# Designing a minibinder against a Variovorax DUF2384 protein

The target is a DUF2384 domain-containing protein from Variovorax.

Target sequence: MLDLARQIFDVIDGRQALSPTKFIEMVDLDLDAFAINAHVHRSTITRSPTAQNIQSHIRATLQVLAAVMKTSGGDLQPAIFWYRNESLAAFDHKTAEALVAEGRAADVLDLLASYQTGFVG

Starting minibinder: MSREYRRVLREFRRAAARGGGDGESLASAVLRMVERIRSRPRSPFSPSLMERLAVWLLRKAIRDAERAQRR

The predicted pose of the binder on its target:
């Protein structure tokens, strides 16, 4: 998690914050998809990148990506693909992307945690 | 494996043959990444998603290589 956040930190208006532009680039999203997921207008992303809902959305998404990386072998690109594409039967076949957008990142993290604790060599 | 996966893998190997050895090392890196996930005893990735992941990663590697050449 810290390593992902470090890749997208920036100084914005004299404060250290998570950059939406760097985040979008890192996860290969488009601006419209990010706006939908964070529940903001596109203009908010450029005019108020440090807005609390933008920052908390990015943070929640990074937590999910880090958890997938940990359970799947440490690679970001597969984690991004899982986040966007795996249909989660336990959650009405919603993707992790949809669940995070609904404020349910904690449910996704709980699911991923179950894969870590089941198999200690 | 799906017909799409086999088709994309053939396309990737043809592109590698035209561009030299760099394509083969990229394909090997993609396949190692997929195998690392597949070899885990419990994985959040479903079997069907693993197939789609492999295709997606190979296509992404082709696109990235093409963009690097266009400069």
């Amino acid at each position: 998690m810290l390593d992902l956040a470090r890749q997208i930190f920036d100084v914005i208006d004299g404060r250290q914050a998570l950059s939406p532009t760097k985040f979008i680039e890192m996860v290969d999203l488009d601006l419209d998809a990010f706006a939908i997921n964070a529940h903001v207008h596109r203009s908010t992303i450029t005019r108020s990148p440090t807005a609390q809902n933008i920052q908390s959305h990015i943070r929640a998404t990074l937590q999910v990506l880090a958890a997938v990386m940990k359970t799947s072998g440490g690679d970001l690109q597969p984690a991004i693909f899982w986040y966007r594409n795996e249909s989660l039967a336990a959650f009405d076949h919603k993707t992790a992307e949809a669940l995070v957008a609904e404020g349910r990142a904690a449910d996704v993290l709980d699911l991923l945690a179950s894969y870590q604790t089941g198999f200690v060599g | 494996m799906s017909r799409e996966y086999r088709r994309v893998l053939r396309e990737f190997r043809r592109a590698a043959a035209r561009g030299g050895g760099d394509g083969e090392s990229l394909a090997s890196a993609v396949l190692r990444m997929v195998e690392r996930i597949r070899s885990r005893p419990r994985s959040p990735f479903s079997p069907s998603l693993m197939e789609r992941l492999a295709v997606w990663l190979l296509r992404k590697a082709i696109r990235d290589a093409e963009r690097a050449q266009r400069r």

Every structure here is a prediction, and every effect on binding comes from a computed interface score rather than an experiment.

## Round 1: Arg42Leu

Arg42, in the loop between the binder's second and third helices, hydrogen-bonds to the backbone of target Ser114 and lies against Tyr115 and Phe119. With leucine in its place, the design is level with the parent by the score, and arginine stays.

Leucine only grazes target Thr71, Ser114 and Tyr115. Since so much contact can go at no apparent cost, the arginine's interactions probably contribute little on balance.

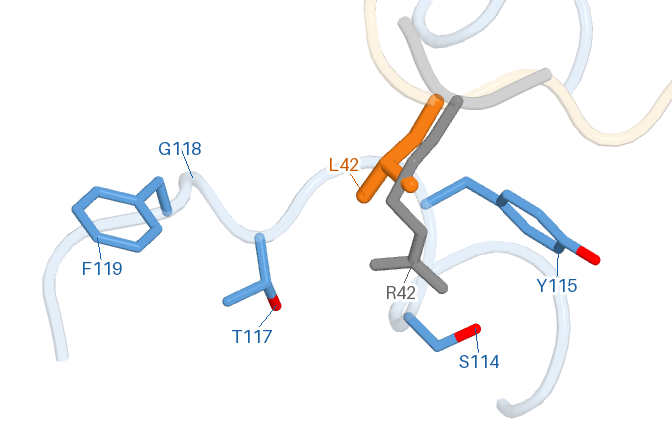
Arg42Leu, with the old side chain in gray, the new one in orange, and target Ser114, Tyr115, Thr117, Gly118 and Phe119 in blue. Here and below, any dashes link polar atoms that lie close in one sampled model; only those that persist from model to model count as bonds in the text.

## Round 2: Leu49Gly

Leu49, on the binder's third helix, touches target Phe81, Trp82, Asn85 and Glu86. Cut back to glycine, the design is predicted to bind better and becomes the parent.

Glycine makes only faint contact with target Phe81 and Glu86. Binder Phe45 also loses target Val68, and binder Arg52 loses its hydrogen bond to target Asn85. These losses do not explain the gain; possibly the leucine crowds this spot, and the helix settles more comfortably without it.

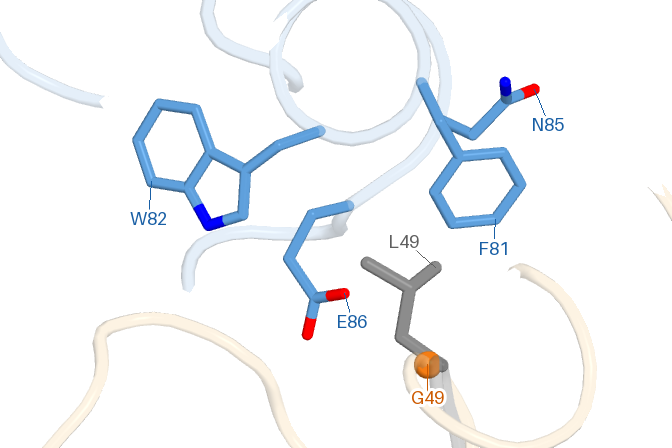
Leu49Gly beside target Phe81, Trp82, Asn85 and Glu86.

## Round 3: Leu57Asp

Farther along the third helix, Leu57 rests against target Gln77. The aspartate variant is expected to be a far weaker binder than the parent.

The complex cannot be modelled with confidence, so there are no new contacts to interpret. Aspartate is a poor helix former and costly to bury, and either property could unsettle a helix that supplies much of the binding face.

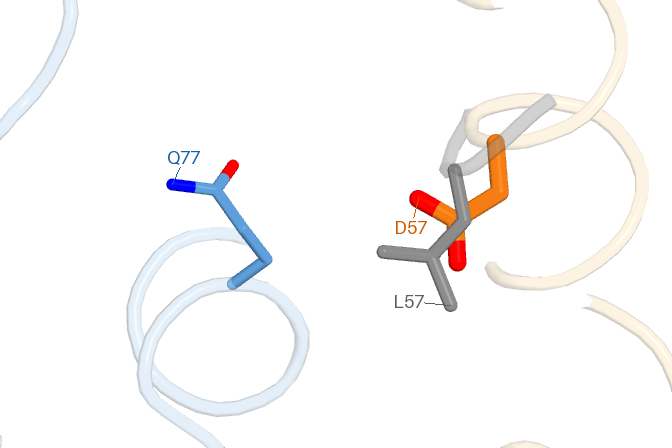
Leu57Asp next to target Gln77.

## Round 4: Leu53Ile

Leu53, also on the third helix, spans target Pro78 and Phe81. Exchanging it for its isomer isoleucine makes the design far inferior by the score.

Isoleucine keeps target Phe81 but loses Pro78, and binder Trp56 comes away from target Gln77. The two side chains are similarly hydrophobic, so shape is the likely issue: branching next to the backbone puts the bulk where it cannot cover both target rings.

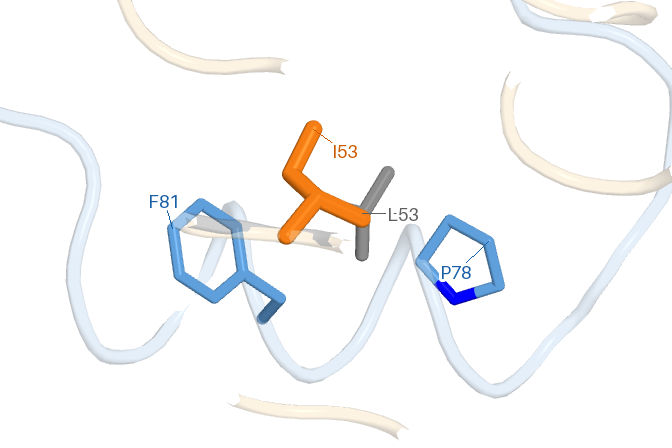
Leu53Ile with target Pro78 and Phe81.

## Round 5: Ile37Met

From the binder's second helix, Ile37 meets target Ser72 and Pro78. With methionine here, the design is predicted to bind much worse.

Methionine touches the same two residues, and the only contact lost is between binder Arg42 and target Tyr115, which hardly accounts for so large a drop. A long, flexible chain may fill this space less snugly than compact isoleucine.

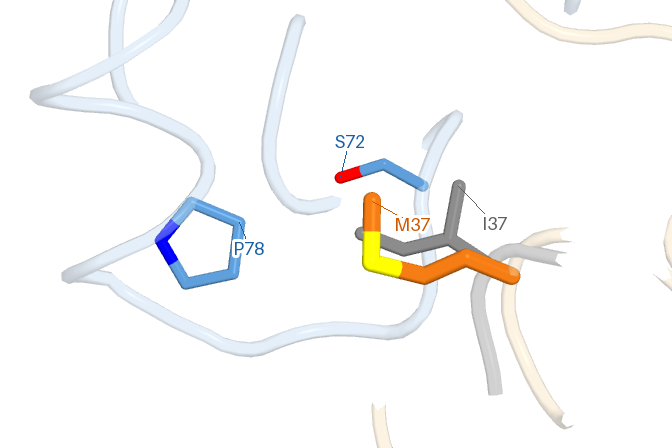
Ile37Met with target Ser72 and Pro78.

## Round 6: Arg42Ile

In the parent, loop residue Arg42 bonds to the backbone of target Ser114 and leans on Tyr115. The isoleucine version is inferior by the score.

Isoleucine contacts target Tyr115, Gly118 and Val120. Elsewhere, binder Pro44 picks up target Ser72, and binder Arg52 forms a salt bridge with target Glu86. Leucine gives up the same hydrogen bond without penalty in round 1, so the likelier trouble is that a beta-branched residue suits this loop poorly.

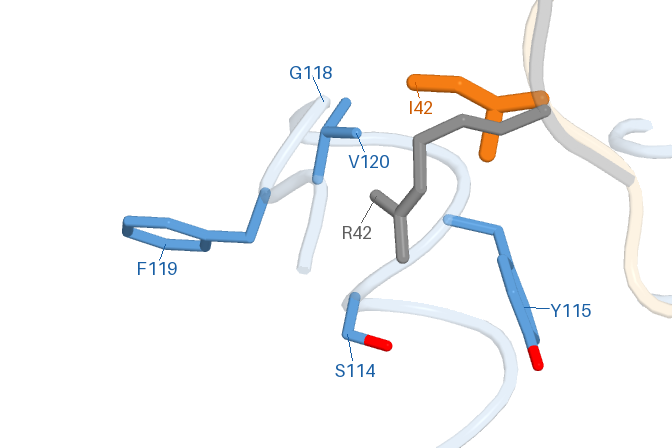
Arg42Ile among target Ser114, Tyr115, Gly118, Phe119 and Val120.

## Round 7: Arg40His

Arg40, early in the binder's loop, donates a hydrogen bond to the backbone of target Thr71 and lies along Thr71 and Ser72. Histidine is expected to make the design a weaker binder.

The ring still touches target Thr71 but loses the hydrogen bond and the Ser72 contact. Binder Arg42 also shifts from target Ser114 to Gln116. Histidine is probably too short to present a donor where arginine does.

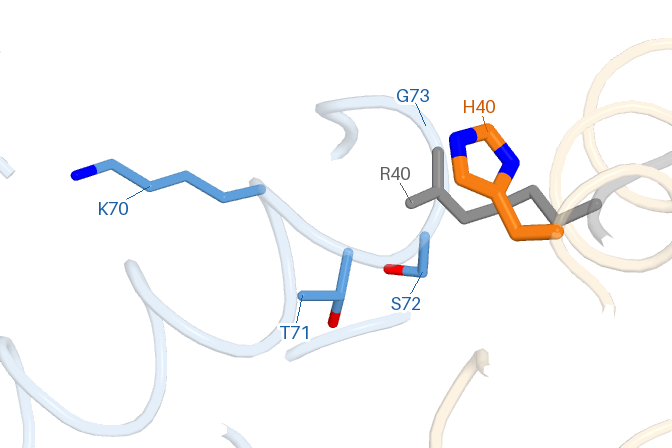
Arg40His alongside target Lys70, Thr71, Ser72 and Gly73.

## Round 8: Leu57Phe

This replacement puts an aromatic ring in place of Leu57, the third-helix residue bordering target Gln77. By the score, the result is far inferior to the parent.

Phenylalanine keeps target Gln77 and adds Pro78, while binder Arg42 gains target Gly118, so the contacts alone do not explain the drop. Taken with the aspartate result, it suggests that the position needs a medium-sized aliphatic side chain, perhaps for the packing of the binder's own helices.

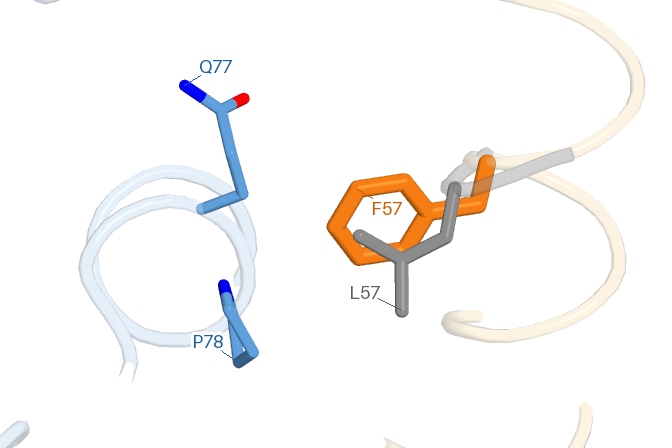
Leu57Phe near target Gln77 and Pro78.

## Round 9: Pro44Phe

Pro44, in the binder's loop, nestles among target Thr71, Trp82, Leu112 and Tyr115, and its backbone hydrogen-bonds to Trp82. The phenylalanine variant is predicted to bind far worse.

No reliable binding arrangement emerges for it. The large ring may overfill the pocket, and removing proline also frees a backbone angle that probably helps hold the loop in shape.

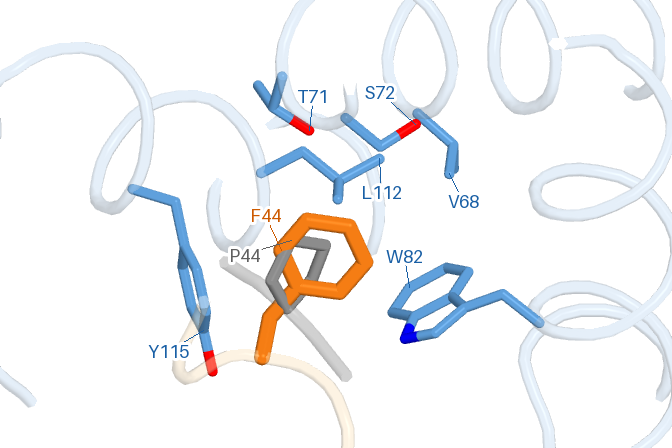
Pro44Phe amid target Val68, Thr71, Ser72, Trp82, Leu112 and Tyr115.

## Round 10: Pro44Leu

Leucine now takes the place of Pro44 in the pocket formed by target Thr71, Trp82, Leu112 and Tyr115. This design is expected to be a much weaker binder than the parent.

Leucine keeps all those contacts, including the backbone hydrogen bond, and also reaches target Val68. However, binder Ile37 and Phe45 both lose target Ser72, with Phe45 gaining target Phe81. Both replacements fit the idea that a bulkier, less constrained residue disturbs the seating of the loop.

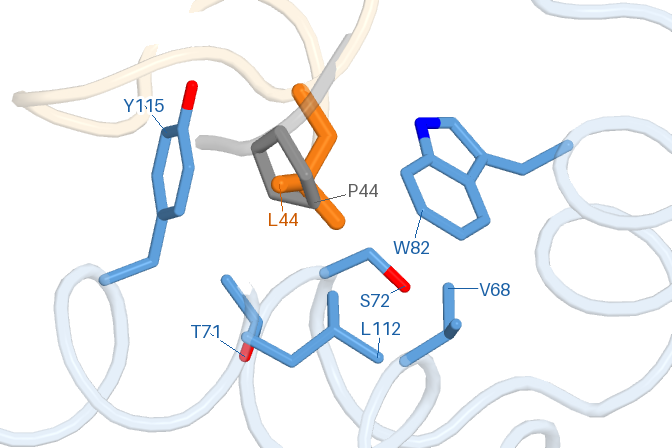
Pro44Leu amid target Val68, Thr71, Ser72, Trp82, Leu112 and Tyr115.

## Round 11: Leu53Glu

Glutamate replaces Leu53, where the third helix covers target Pro78 and Phe81. Predicted binding is far worse.

The model cannot place this variant on the target with any certainty. A carboxylate would presumably have to shed water against two nonpolar rings that offer no compensation. Together with isoleucine, this points to a need for both leucine's hydrophobicity and its shape.

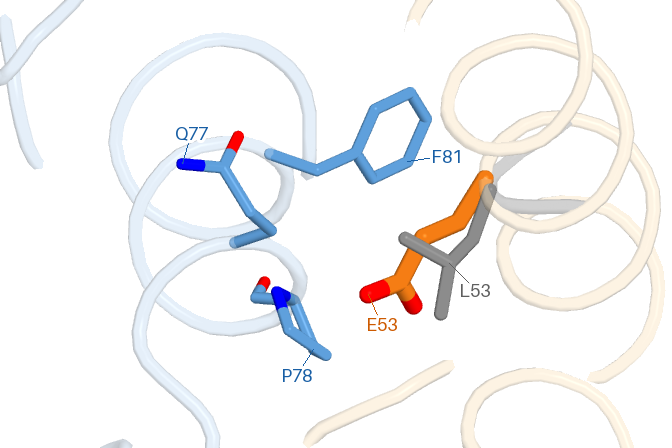
Leu53Glu with target Gln77, Pro78 and Phe81.

## Round 12: Ser43Glu

Ser43, in the binder's loop, only brushes target Thr71 and Tyr115. Glutamate here leaves the design far inferior by the score.

The new side chain lies against target Tyr115, and binder Arg52 pairs with target Glu86. But binder Arg40 loses both its hydrogen bond and its packing with target Thr71, and binder Ile37 loses target Ser72. Serine seems to matter indirectly, by permitting a loop conformation that brings its neighbours onto the target.

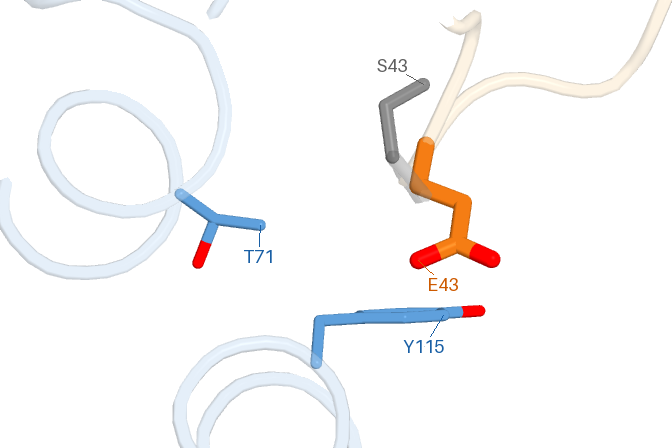
Ser43Glu near target Thr71 and Tyr115.

## Round 13: Arg40Glu

This replacement reverses the charge of loop residue Arg40, which contacts target Thr71 and Ser72 and bonds to the Thr71 backbone. The design is predicted to bind worse.

Glutamate still touches both residues but cannot donate to a backbone carbonyl, and binder Arg42 again trades target Ser114 for Gln116. Histidine and glutamate both forfeit the Thr71 hydrogen bond, making it a plausible common cause.

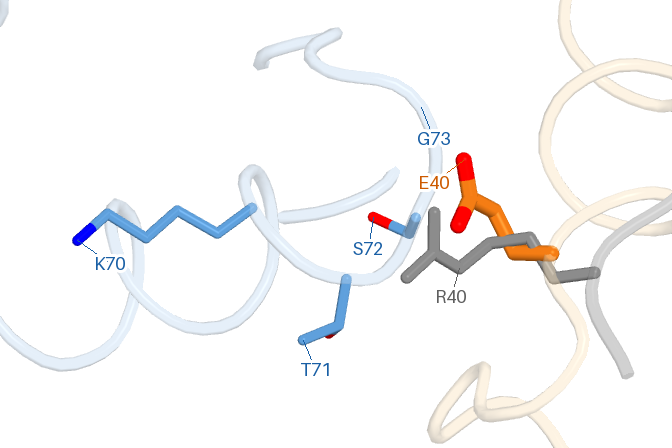
Arg40Glu alongside target Lys70, Thr71, Ser72 and Gly73.

## Round 14: Ile37Leu

Ile37, the second-helix contact with target Ser72 and Pro78, becomes leucine. A much weaker binder is expected.

Leucine retains both partners, although binder Phae45 slips off target Ser72. Like methionine, it is hydrophobic but lacks the beta branch, so the site appears to depend on isoleucine's particular shape. Touching the same residues need not mean fitting them equally well.

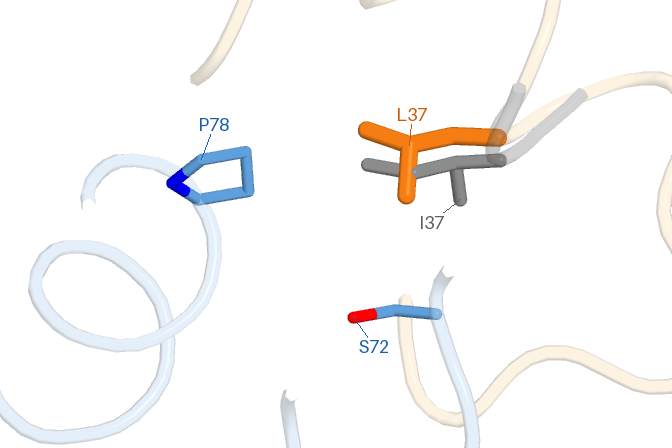
Ile37Leu with target Ser72 and Pro78.

## Round 15: Phe12Leu

Phe12 sits on the binder's first helix and has no persistent contact with the target. The leucine variant is superior by the score and becomes the parent, carrying Leu49Gly with it.

Leucine has no steady target partner either, so the contacts offer no explanation. A smaller hydrophobic side chain might let the binder's helices pack in a way that presents the interface better, but that is conjecture.

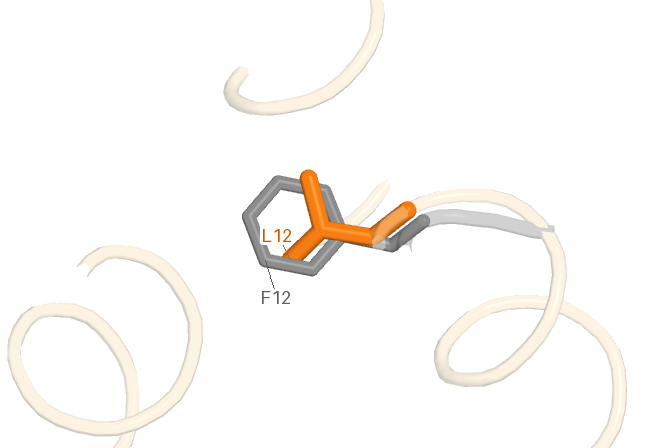
Phe12Leu, with no target residue near enough to be drawn.

## Round 16: Ser46Tyr

Ser46, near the end of the binder's loop, hydrogen-bonds to target Glu86 through both its backbone and its hydroxyl. With tyrosine, the design is predicted to bind worse than the parent.

Both bonds disappear, and the ring merely skims target Glu86 and Ala89. Binder Arg52 gains a salt bridge to target Glu86 and binder Leu57 gains contact with target Gln77, without making up the difference. Serine's short reach probably lets its hydroxyl and backbone amide grip the carboxylate together.

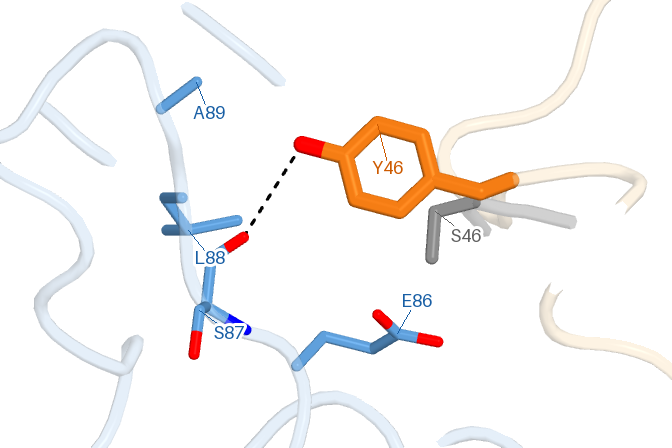
Ser46Tyr beside target Glu86, Ser87, Leu88 and Ala89.

## Round 17: Arg42Leu

Leucine is tried again at Arg42, now in a parent with Leu12 and Gly49, where the arginine still bonds to the backbone of target Ser114 and touches Tyr115. Predicted binding is essentially unchanged, and the parent is kept.

Leucine rests on target Tyr115 and Gly118, and binder Phe45 gains target Phe81. As in round 1, the Ser114 hydrogen bond looks dispensable.

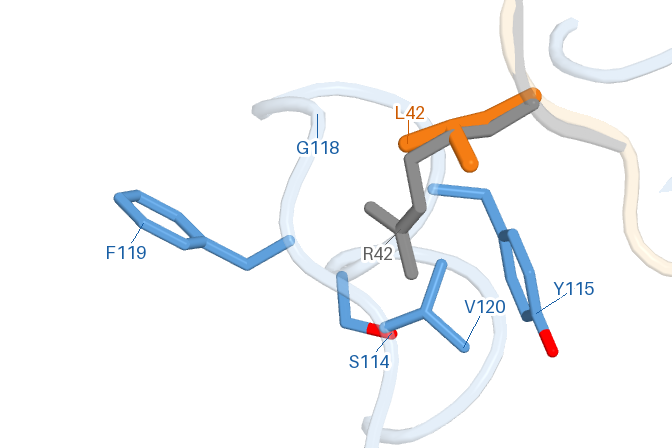
Arg42Leu among target Ser114, Tyr115, Gly118, Phe119 and Val120.

## The best design and what the target wants

The best design carries Phe12Leu and Leu49Gly. It is far superior to the start by the score, and its interface is predicted with confidence.

Final minibinder: MSREYRRVLRELRRAAARGGGDGESLASAVLRMVERIRSRPRSPFSPSGMERLAVWLLRKAIRDAERAQRR

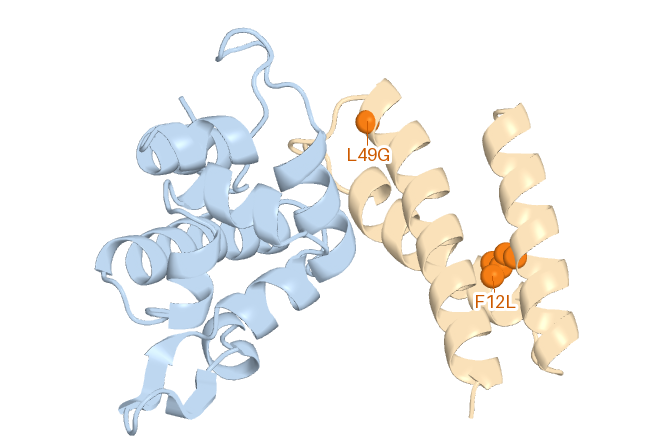
The whole final complex, with the target in pale blue, the binder in pale orange, and the Phe12Leu and Leu49Gly sites as orange spheres.

The predictions favor a closely fitted hydrophobic surface over target Pro78, Phe81 and Trp82. On the binder, that means beta-branched Ile37 against target Ser72 and Pro78, Leu53 across target Pro78 and Phe81, and compact, rigid Pro44 in the pocket lined by target Trp82, Leu112 and Tyr115. Leucine is also preferred at binder position 57, although its contact with the target comes and goes. Binder Met33, Phe45 and Trp56 complete this surface in the model but are not tested by replacement.

Around that patch, the predictions favor a long hydrogen-bond donor, Arg40, for the backbone of target Thr71, a short hydroxyl, Ser46, for target Glu86, and serine over glutamate at binder position 43. Binder position 42 accepts arginine or leucine, but does less well with isoleucine. The final model also has untested salt bridges from binder Arg36 to target Asp75 and from binder Arg63 to target Asp28.

Both predicted gains come from smaller side chains on the binder: glycine at 49, facing the target, and leucine at 12, outside the interface. The changes to avoid are acidic residues at 40, 43, 53 and 57, extra bulk at 44, 46 and 57, and even conservative hydrophobic swaps at 37 and 53. Added contacts are a poor guide here, since several variants gain them and are still predicted to bind worse.